# Nanobody substitutions against an arsenite-transporting ATPase

The target is an arsenite-transporting ATPase from Nocardioidaceae, possibly just one domain of it.

Target sequence: MVSIRVFEPALCCNTGVCGEDVDQALVSFSADLEFLISQGVDISRHNLANDTAAFIQNPVVANFIGAVGSEGLPLVLVDNVAVLTGRYPTREMLVRYAGLASAGAKTLPLATVPSQGCCGGPSSSCC

Starting nanobody, numbered sequentially along the chain: QVQLVESGGGLVQAGGSLRLSCAASGITSSIAAAGWYRQAPGKERELVAGIFVNIGLPYYADSVKGRFTISRDNAKNTVYLQMNSLKPEDTAVYYCAAVFENLPPQPYWGQGTQVTVSS

Predicted structure:
């Protein structure tokens, strides 16, 4: 069972950039985190502002912050090994880190690209 | 060989102050992050204060906020813990731990220094 730890910066409204793009990434990450927890994945998030002890007590994290500073966050560790820095992981990344990439393919048909703008109709002139 | 040398422990009455020092020697690399831990008899070692040296960001456990202050002197590769308004429950062995730039991310520990606060 792998462990996933996401160390995130101390930010004002979610990520320290109260703009649309950053808010969307944080919203997506928060939802993805909840999903993975519901699947039994050992994943947690740690914010520098309110969980600073977790940063200091992890030598990998402490060394990273000491060398790069808080600008290098978010930092994602899988089994205590850094795998992503500087951005939040996508759901696809988290699923891959957790080893869930497989079988439970109860993917809804809506997961296929509904924007078949090329349509299935005009014989072969699809994208 | 990297060594952390702690000093400043001792016996003090409640309400008093002590200043602990943790000096890194035997190395040219700078401290990247450091922490002061304490362990009372029969208890687990706990982090009481820490600092990220590069950004100067301190951390304090709730039990010591407002009473302890961590600081650094980069020229001396030294970290300090100023302990004010000491209480008997602060009695413990205090350990300094640090990670260093350009070394594998593992903690180096000092030998510990006894702090005893009498009432």
């Amino acid at each position: 069972m792998v462990s996933i730890r996401v160390f995130e910066p101390a930010l004002c409204c979610n990520t320290g950039v109260c703009g649309e793009d950053v808010d969307q990434a944080l919203v997506s990450f928060s939802a993805d985190l909840e999903f993975l927890i519901s699947q039994g994945v050992d994943i947690s998030r740690h914010n520098l502002a309110n969980d600073t002890a977790a940063f200091i007590q992890n030598p990998v994290v402490a060394n990273f912050i000491g060398a790069v500073g808080s600008e290098g966050l978010p930092l994602v560790l899988v089994d205590n090994v850094a795998v992503l820095t500087g951005r939040y992981p996508t759901r696809e990344m988290l699923v891959r880190y957790a080893g869930l990439a497989s079988a439970g393919a109860k993917t809804l048909p809506l997961a296929t690209v509904p924007s078949q703008g090329c349509c299935g109709g005009p014989s072969s002139s699809c994208c | 060989q990297v060594q952390l040398v702690e000093s400043g422990g001792g016996l003090v009455q409640a309400g008093g102050s002590l200043r602990l020092s943790c000096a890194a020697s035997g190395i040219t690399s700078s401290i990247a992050a450091a922490g002061w831990y304490r362990q009372a008899p029969g208890k687990e070692r706990e982090l009481v204060a820490g600092i990220f040296v590069n950004i100067g960001l301190p951390y304090y456990a709730d039990s010591v906020k407002g009473r302890f202050t961590i600081s650094r002197d980069n020229a001396k590769n030294t970290v300090y813990l100023q302990m004010n308004s000491l209480k008997p429950e602060d009695t413990a062995v205090y350990y300094c731990a640090a990670v260093f730039e350009n070394l594998p991310p593992q903690p180096y520990w000092g030998q510990g220094t006894q702090v005893t606060v009498s009432s």

All structures and binding outcomes here were predicted by computer, and none was measured.

## 1. F52Y

F52Y, in CDR2, made the modelled interaction much weaker than that of the starting design, which remained the incumbent. The binder's Phe52 had rested against target residues Thr52, Phe55, Ile56, Ala62 and Ile65, a largely nonpolar helical patch. With tyrosine, no reliable bound arrangement emerged, so there were no new contacts to compare. The patch may have had neither room nor a hydrogen-bonding partner for the added hydroxyl.

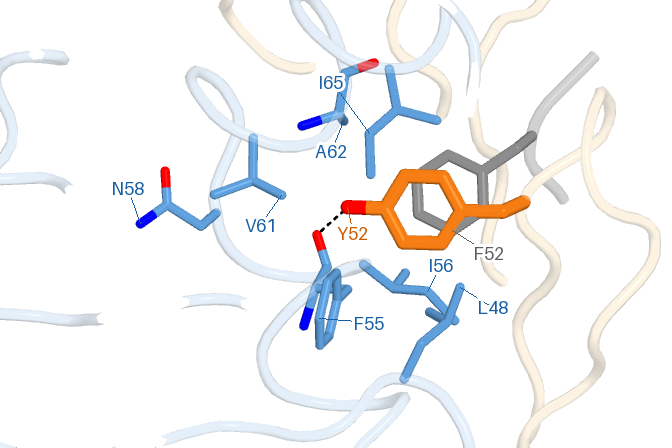
F52Y beside target Leu48, Phe55, Ile56, Asn58, Val61, Ala62 and Ile65, with the old side chain gray, the new one orange and target residues blue. These views use one predicted model apiece and draw its polar contacts as dashes; some don't hold up in repeat predictions, and the text doesn't count them.

## 2. L57V+F100W

With L57V+F100W, the modelled interaction weakened, and the incumbent stayed. In CDR2, Leu57 had reached the target's Leu48, whereas the shorter valine made no lasting contact. In CDR3, Trp100 kept the hydrogen bond that Phe100 had made to target Asn63 through its own backbone. The binder's Asn54 and Ile55 also gained contacts with target Ile65. Losing the leucine pairing was a plausible cause of the decline, but neither substitution was tested alone.

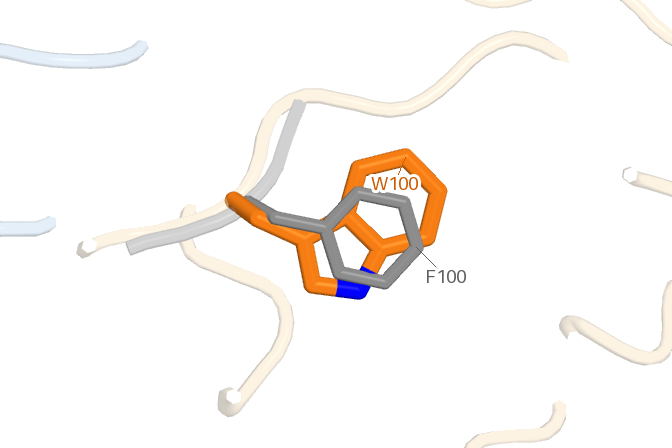
F100W, with no target residue near enough to be drawn.

## 3. N54R+P107Y

N54R+P107Y strengthened the modelled interaction and became the incumbent. Asn54, in CDR2, had touched the target's Gly66 and hydrogen-bonded to its backbone. Arginine bonded to the backbones of both Gly66 and Ala67 and lay against Val68. Its long, donor-rich side chain probably suited the carbonyls near the end of this helix.

In CDR3, Pro107 had touched only target Pro59. Tyrosine kept that contact, packed against target Ile56 and hydrogen-bonded to its backbone, while the binder's Val99 lost touch with target Ala62. Both substitutions added contacts, so the credit could not be divided.

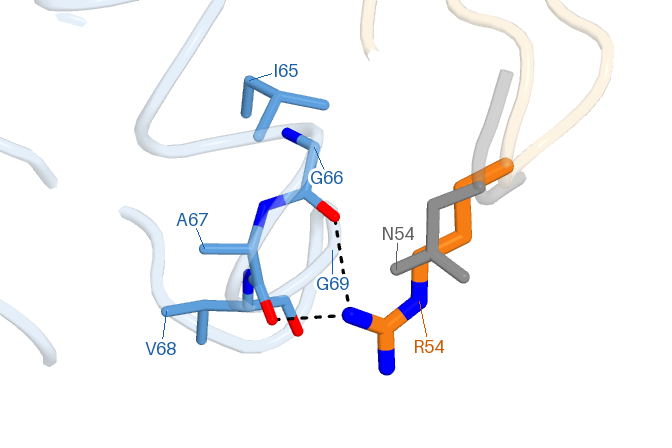
N54R among target Ile65, Gly66, Ala67, Val68 and Gly69.

## 4. E101Q

The modelled interaction grew stronger with E101Q, making this variant the incumbent. Glu101, in CDR3, had only grazed the target's Gly66, and glutamine settled against it. Elsewhere, the binder's Tyr107 gained target Gln57, and its Tyr59 lost target Ile56. Since glutamate and glutamine are nearly the same size, the likely benefit was removing a negative charge beside an uncharged stretch of helix.

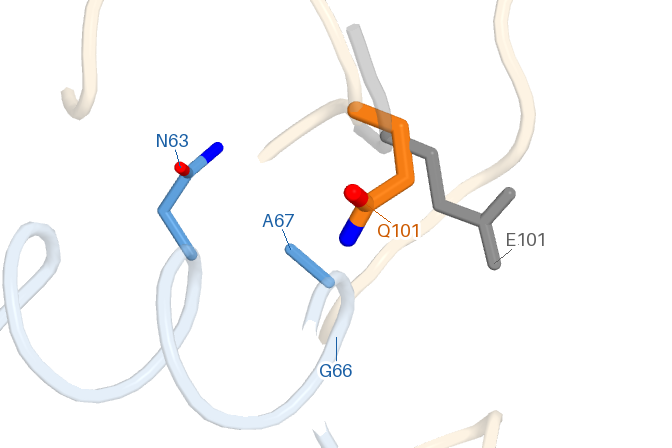
E101Q next to target Asn63, Gly66 and Ala67.

## 5. Y59R

Y59R left the modelled interaction far weaker and was discarded. Arginine at this CDR2 position touched target Thr52 and Ala53 just as tyrosine had, so the contacts did not explain the drop. Possibly a flat ring covered these small residues better than a flexible, charged chain could.

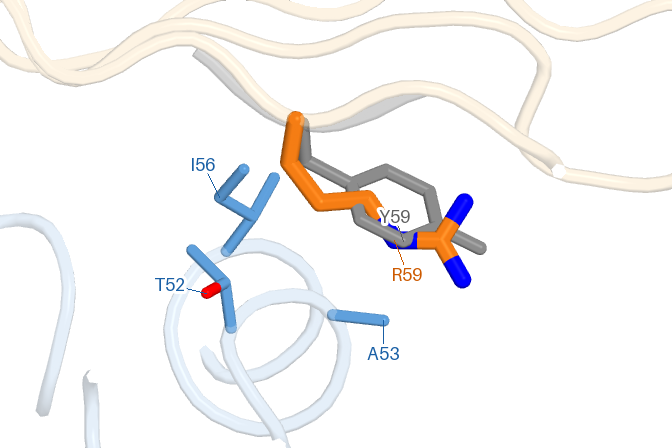
Y59R near target Thr52, Ala53 and Ile56.

## 6. F100M

After F100M, the modelled interaction was essentially unchanged, and the incumbent kept phenylalanine. Methionine preserved the bond from the binder's backbone to target Asn63, and the binder's Tyr59 regained target Ile56. Phenylalanine, tryptophan and methionine had all supported that same hydrogen bond, suggesting that the side chain here contributed little directly.

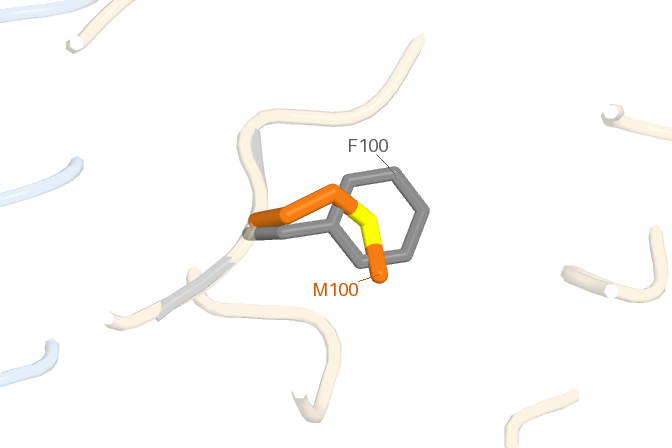
F100M, where no target residue lies close enough to appear.

## 7. F52P

A weaker modelled interaction followed F52P, so it was not kept. In the incumbent, Phe52 covered target Phe55, Ile56, Ala62 and Ile65, while proline reached only Thr52 and Ile56. The binder's Ile55 picked up target Leu48 and Ser70, evidently without making up the difference. Proline was probably too short to span the nonpolar patch, and it may also have constrained the CDR2 backbone.

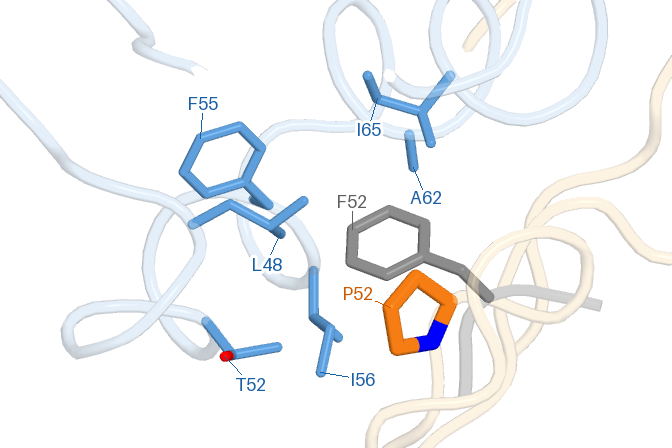
F52P with target Leu48, Thr52, Phe55, Ile56, Ala62 and Ile65.

## 8. G50Q

G50Q weakened the modelled interaction, leaving the incumbent in place. Gly50, at the base of CDR2, had hardly met the target's Ile56. Glutamine packed against it, as did the binder's Tyr59. However, the binder's Leu47 lost target Gln57, Tyr59 lost target Ala53, and Tyr107 no longer packed on target Ile56. The new side chain seemed to crowd a space that had let its neighbours sit close to the helix.

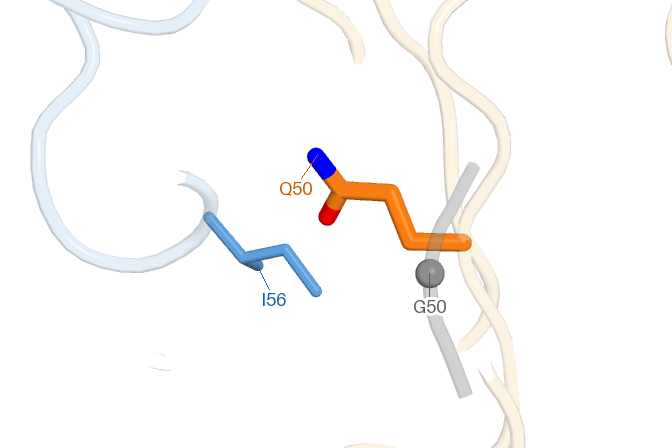
G50Q beside target Ile56.

## 9. A33Q+I55H

For A33Q+I55H, the modelled interaction was much weaker, and both substitutions were dropped. Ala33, in CDR1, had just brushed target Ala62, whereas glutamine pressed on Ile56 and Ala62. In CDR2, Ile55 had packed against target Ile65, but histidine met Gly69 instead.

The binder's Tyr59 gained target Ile56, and Gln101 bonded to the backbone of target Ala67. Meanwhile, Arg54 and Tyr107 lost their packing against target Gly66 and Ile56, respectively. Each substitution put a more polar group near nonpolar surface, so either or both could have been responsible.

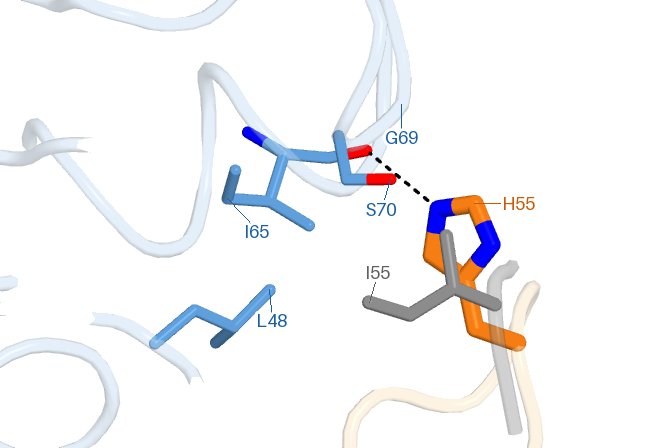
I55H near target Leu48, Ile65, Gly69 and Ser70.

## 10. A33K

A33K on its own sharply weakened the modelled interaction and was rejected. Where alanine had sat lightly against target Ala62, lysine yielded no dependable model of the complex. Taken with the glutamine variant, this suggested that a long, polar side chain fitted poorly opposite the target's Ile56 and Ala62.

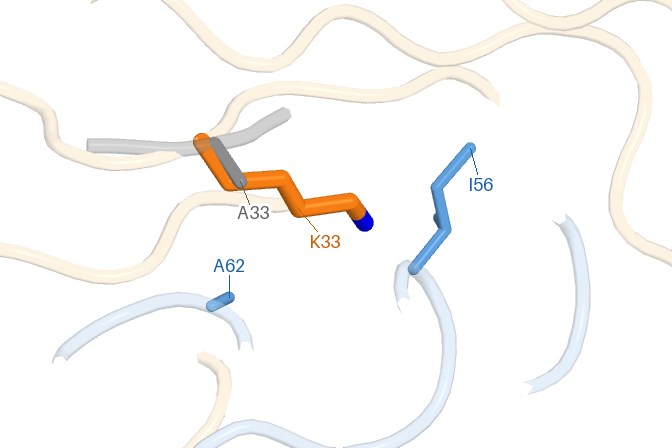
A33K facing target Ile56 and Ala62.

## 11. A32Y

The modelled interaction became stronger with A32Y, which took over as the incumbent. Ala32, in CDR1, had only skimmed target Ala62, Asn63 and Gly66. Tyrosine lay against Asn63, Gly66 and Ala67, probably because the small glycine and alanine left a shallow surface for a ring to cover.

The binder's Tyr59 also recovered target Ile56. The improvement came despite losing the bond from Phe100 to target Asn63, along with the packing of Gln101 on target Gly66 and Tyr107 on target Gln57.

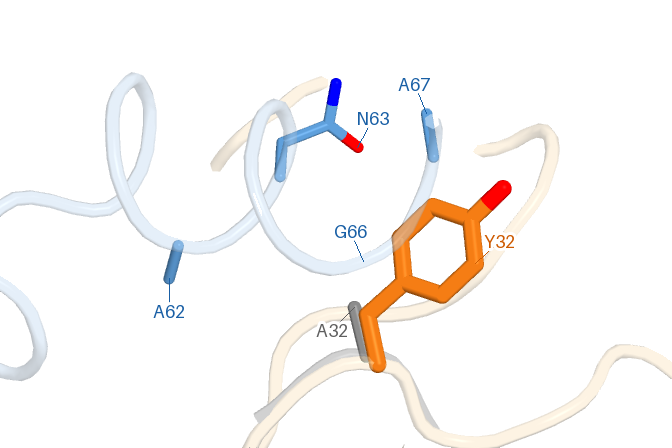
A32Y alongside target Ala62, Asn63, Gly66 and Ala67.

## 12. G56T

G56T made no appreciable difference to the modelled interaction, and glycine was retained. Neither residue at this CDR2 position held a consistent contact with the target, so threonine apparently had nothing to add or disturb.

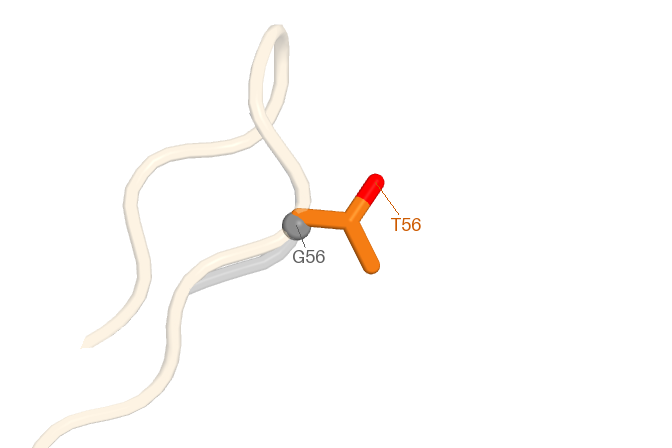
G56T, with no target residue within drawing range.

## 13. Q106E

With Q106E, the modelled interaction held roughly level, and the incumbent stood. Both glutamine and glutamate merely grazed the target's Pro59. Unlike at the binder's position 101, a negative charge seemed to matter little here, perhaps because this CDR3 side chain stayed exposed to solvent.

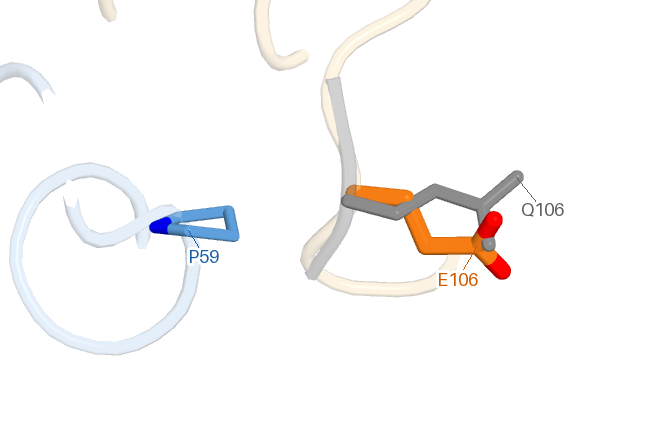
Q106E near target Pro59.

## 14. V99I

V99I left the modelled interaction about as strong as before and was not carried forward. Both side chains at this CDR3 position rested on target Pro59 and Asn63. Isoleucine's extra carbon was accommodated but found no new partner.

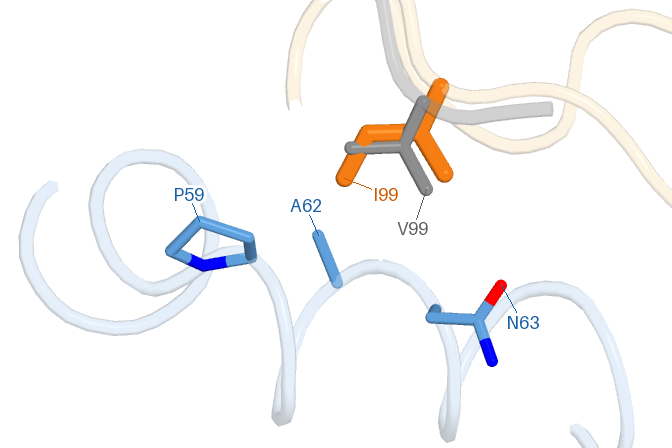
V99I beside target Pro59, Ala62 and Asn63.

## 15. F52L

F52L gave a stronger modelled interaction and replaced the incumbent. Leucine kept phenylalanine's contacts with target Ile56, Ala62 and Ile65 while giving up Phe55. Nearby, the binder's Arg54 re-formed its hydrogen bond to the backbone of target Gly66, and Ile55 gained target Leu48.

A somewhat smaller hydrophobic residue may have let CDR2 seat more closely. That reading also fitted the other variants here: tyrosine added bulk and polarity, while proline covered too little of the patch.

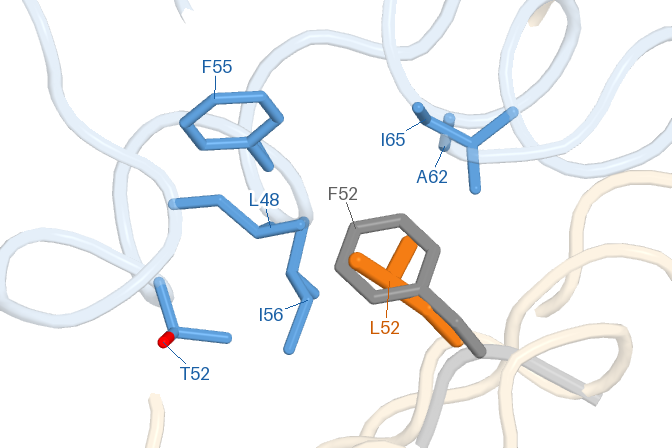
F52L among target Leu48, Thr52, Phe55, Ile56, Ala62 and Ile65.

## What the predictions favor

The best design carried A32Y+F52L+N54R+E101Q+P107Y. Its modelled interaction was far stronger than that of the starting nanobody, and its interface was predicted with confidence.

Final sequence: QVQLVESGGGLVQAGGSLRLSCAASGITSSIYAAGWYRQAPGKERELVAGILVRIGLPYYADSVKGRFTISRDNAKNTVYLQMNSLKPEDTAVYYCAAVFQNLPPQYYWGQGTQVTVSS

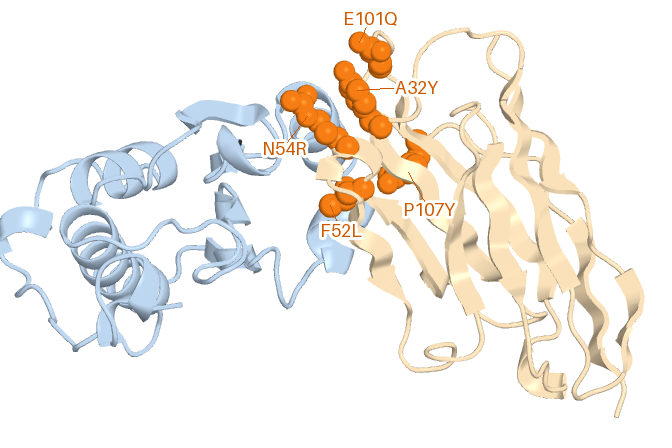
The whole final complex, with the target pale blue, the binder pale orange and side chains that differ from the start shown as orange spheres.

The predictions favored nonpolar coverage of the target's helical face, particularly Ile56, Ala62 and Ile65. At the binder's position 52, medium-sized leucine did this best. Around it, framework Leu47 met target Ile56 and Gln57, Ile55 reached target Leu48, Ile65, Gly69 and Ser70, and Leu57 touched target Leu48 and Thr52. Val99 and Pro105 covered target Asn63, with Val99 also on Pro59.

Rings were favored over the target's small residues, with the binder's Tyr32 on Gly66 and Ala67 and its Tyr59 on Thr52 and Ala53. The final hydrogen bonds went to the target's backbone, from Arg54 to Gly66 and Ala67 and from Tyr107 to Ile56, although those two substitutions were only tested together. Neutral glutamine was preferred to glutamate at binder position 101, while the substitutions tried singly at 56, 99, 100 and 106 mattered little.

The predictions argued against tyrosine or proline at binder position 52, arginine at 59, and long polar side chains at 33 and 50, where alanine and glycine fared better. Paired variants also cast doubt on shortening Leu57 or making Ile55 more polar. Against this target, an added contact was worth judging by what its neighbours gained or lost.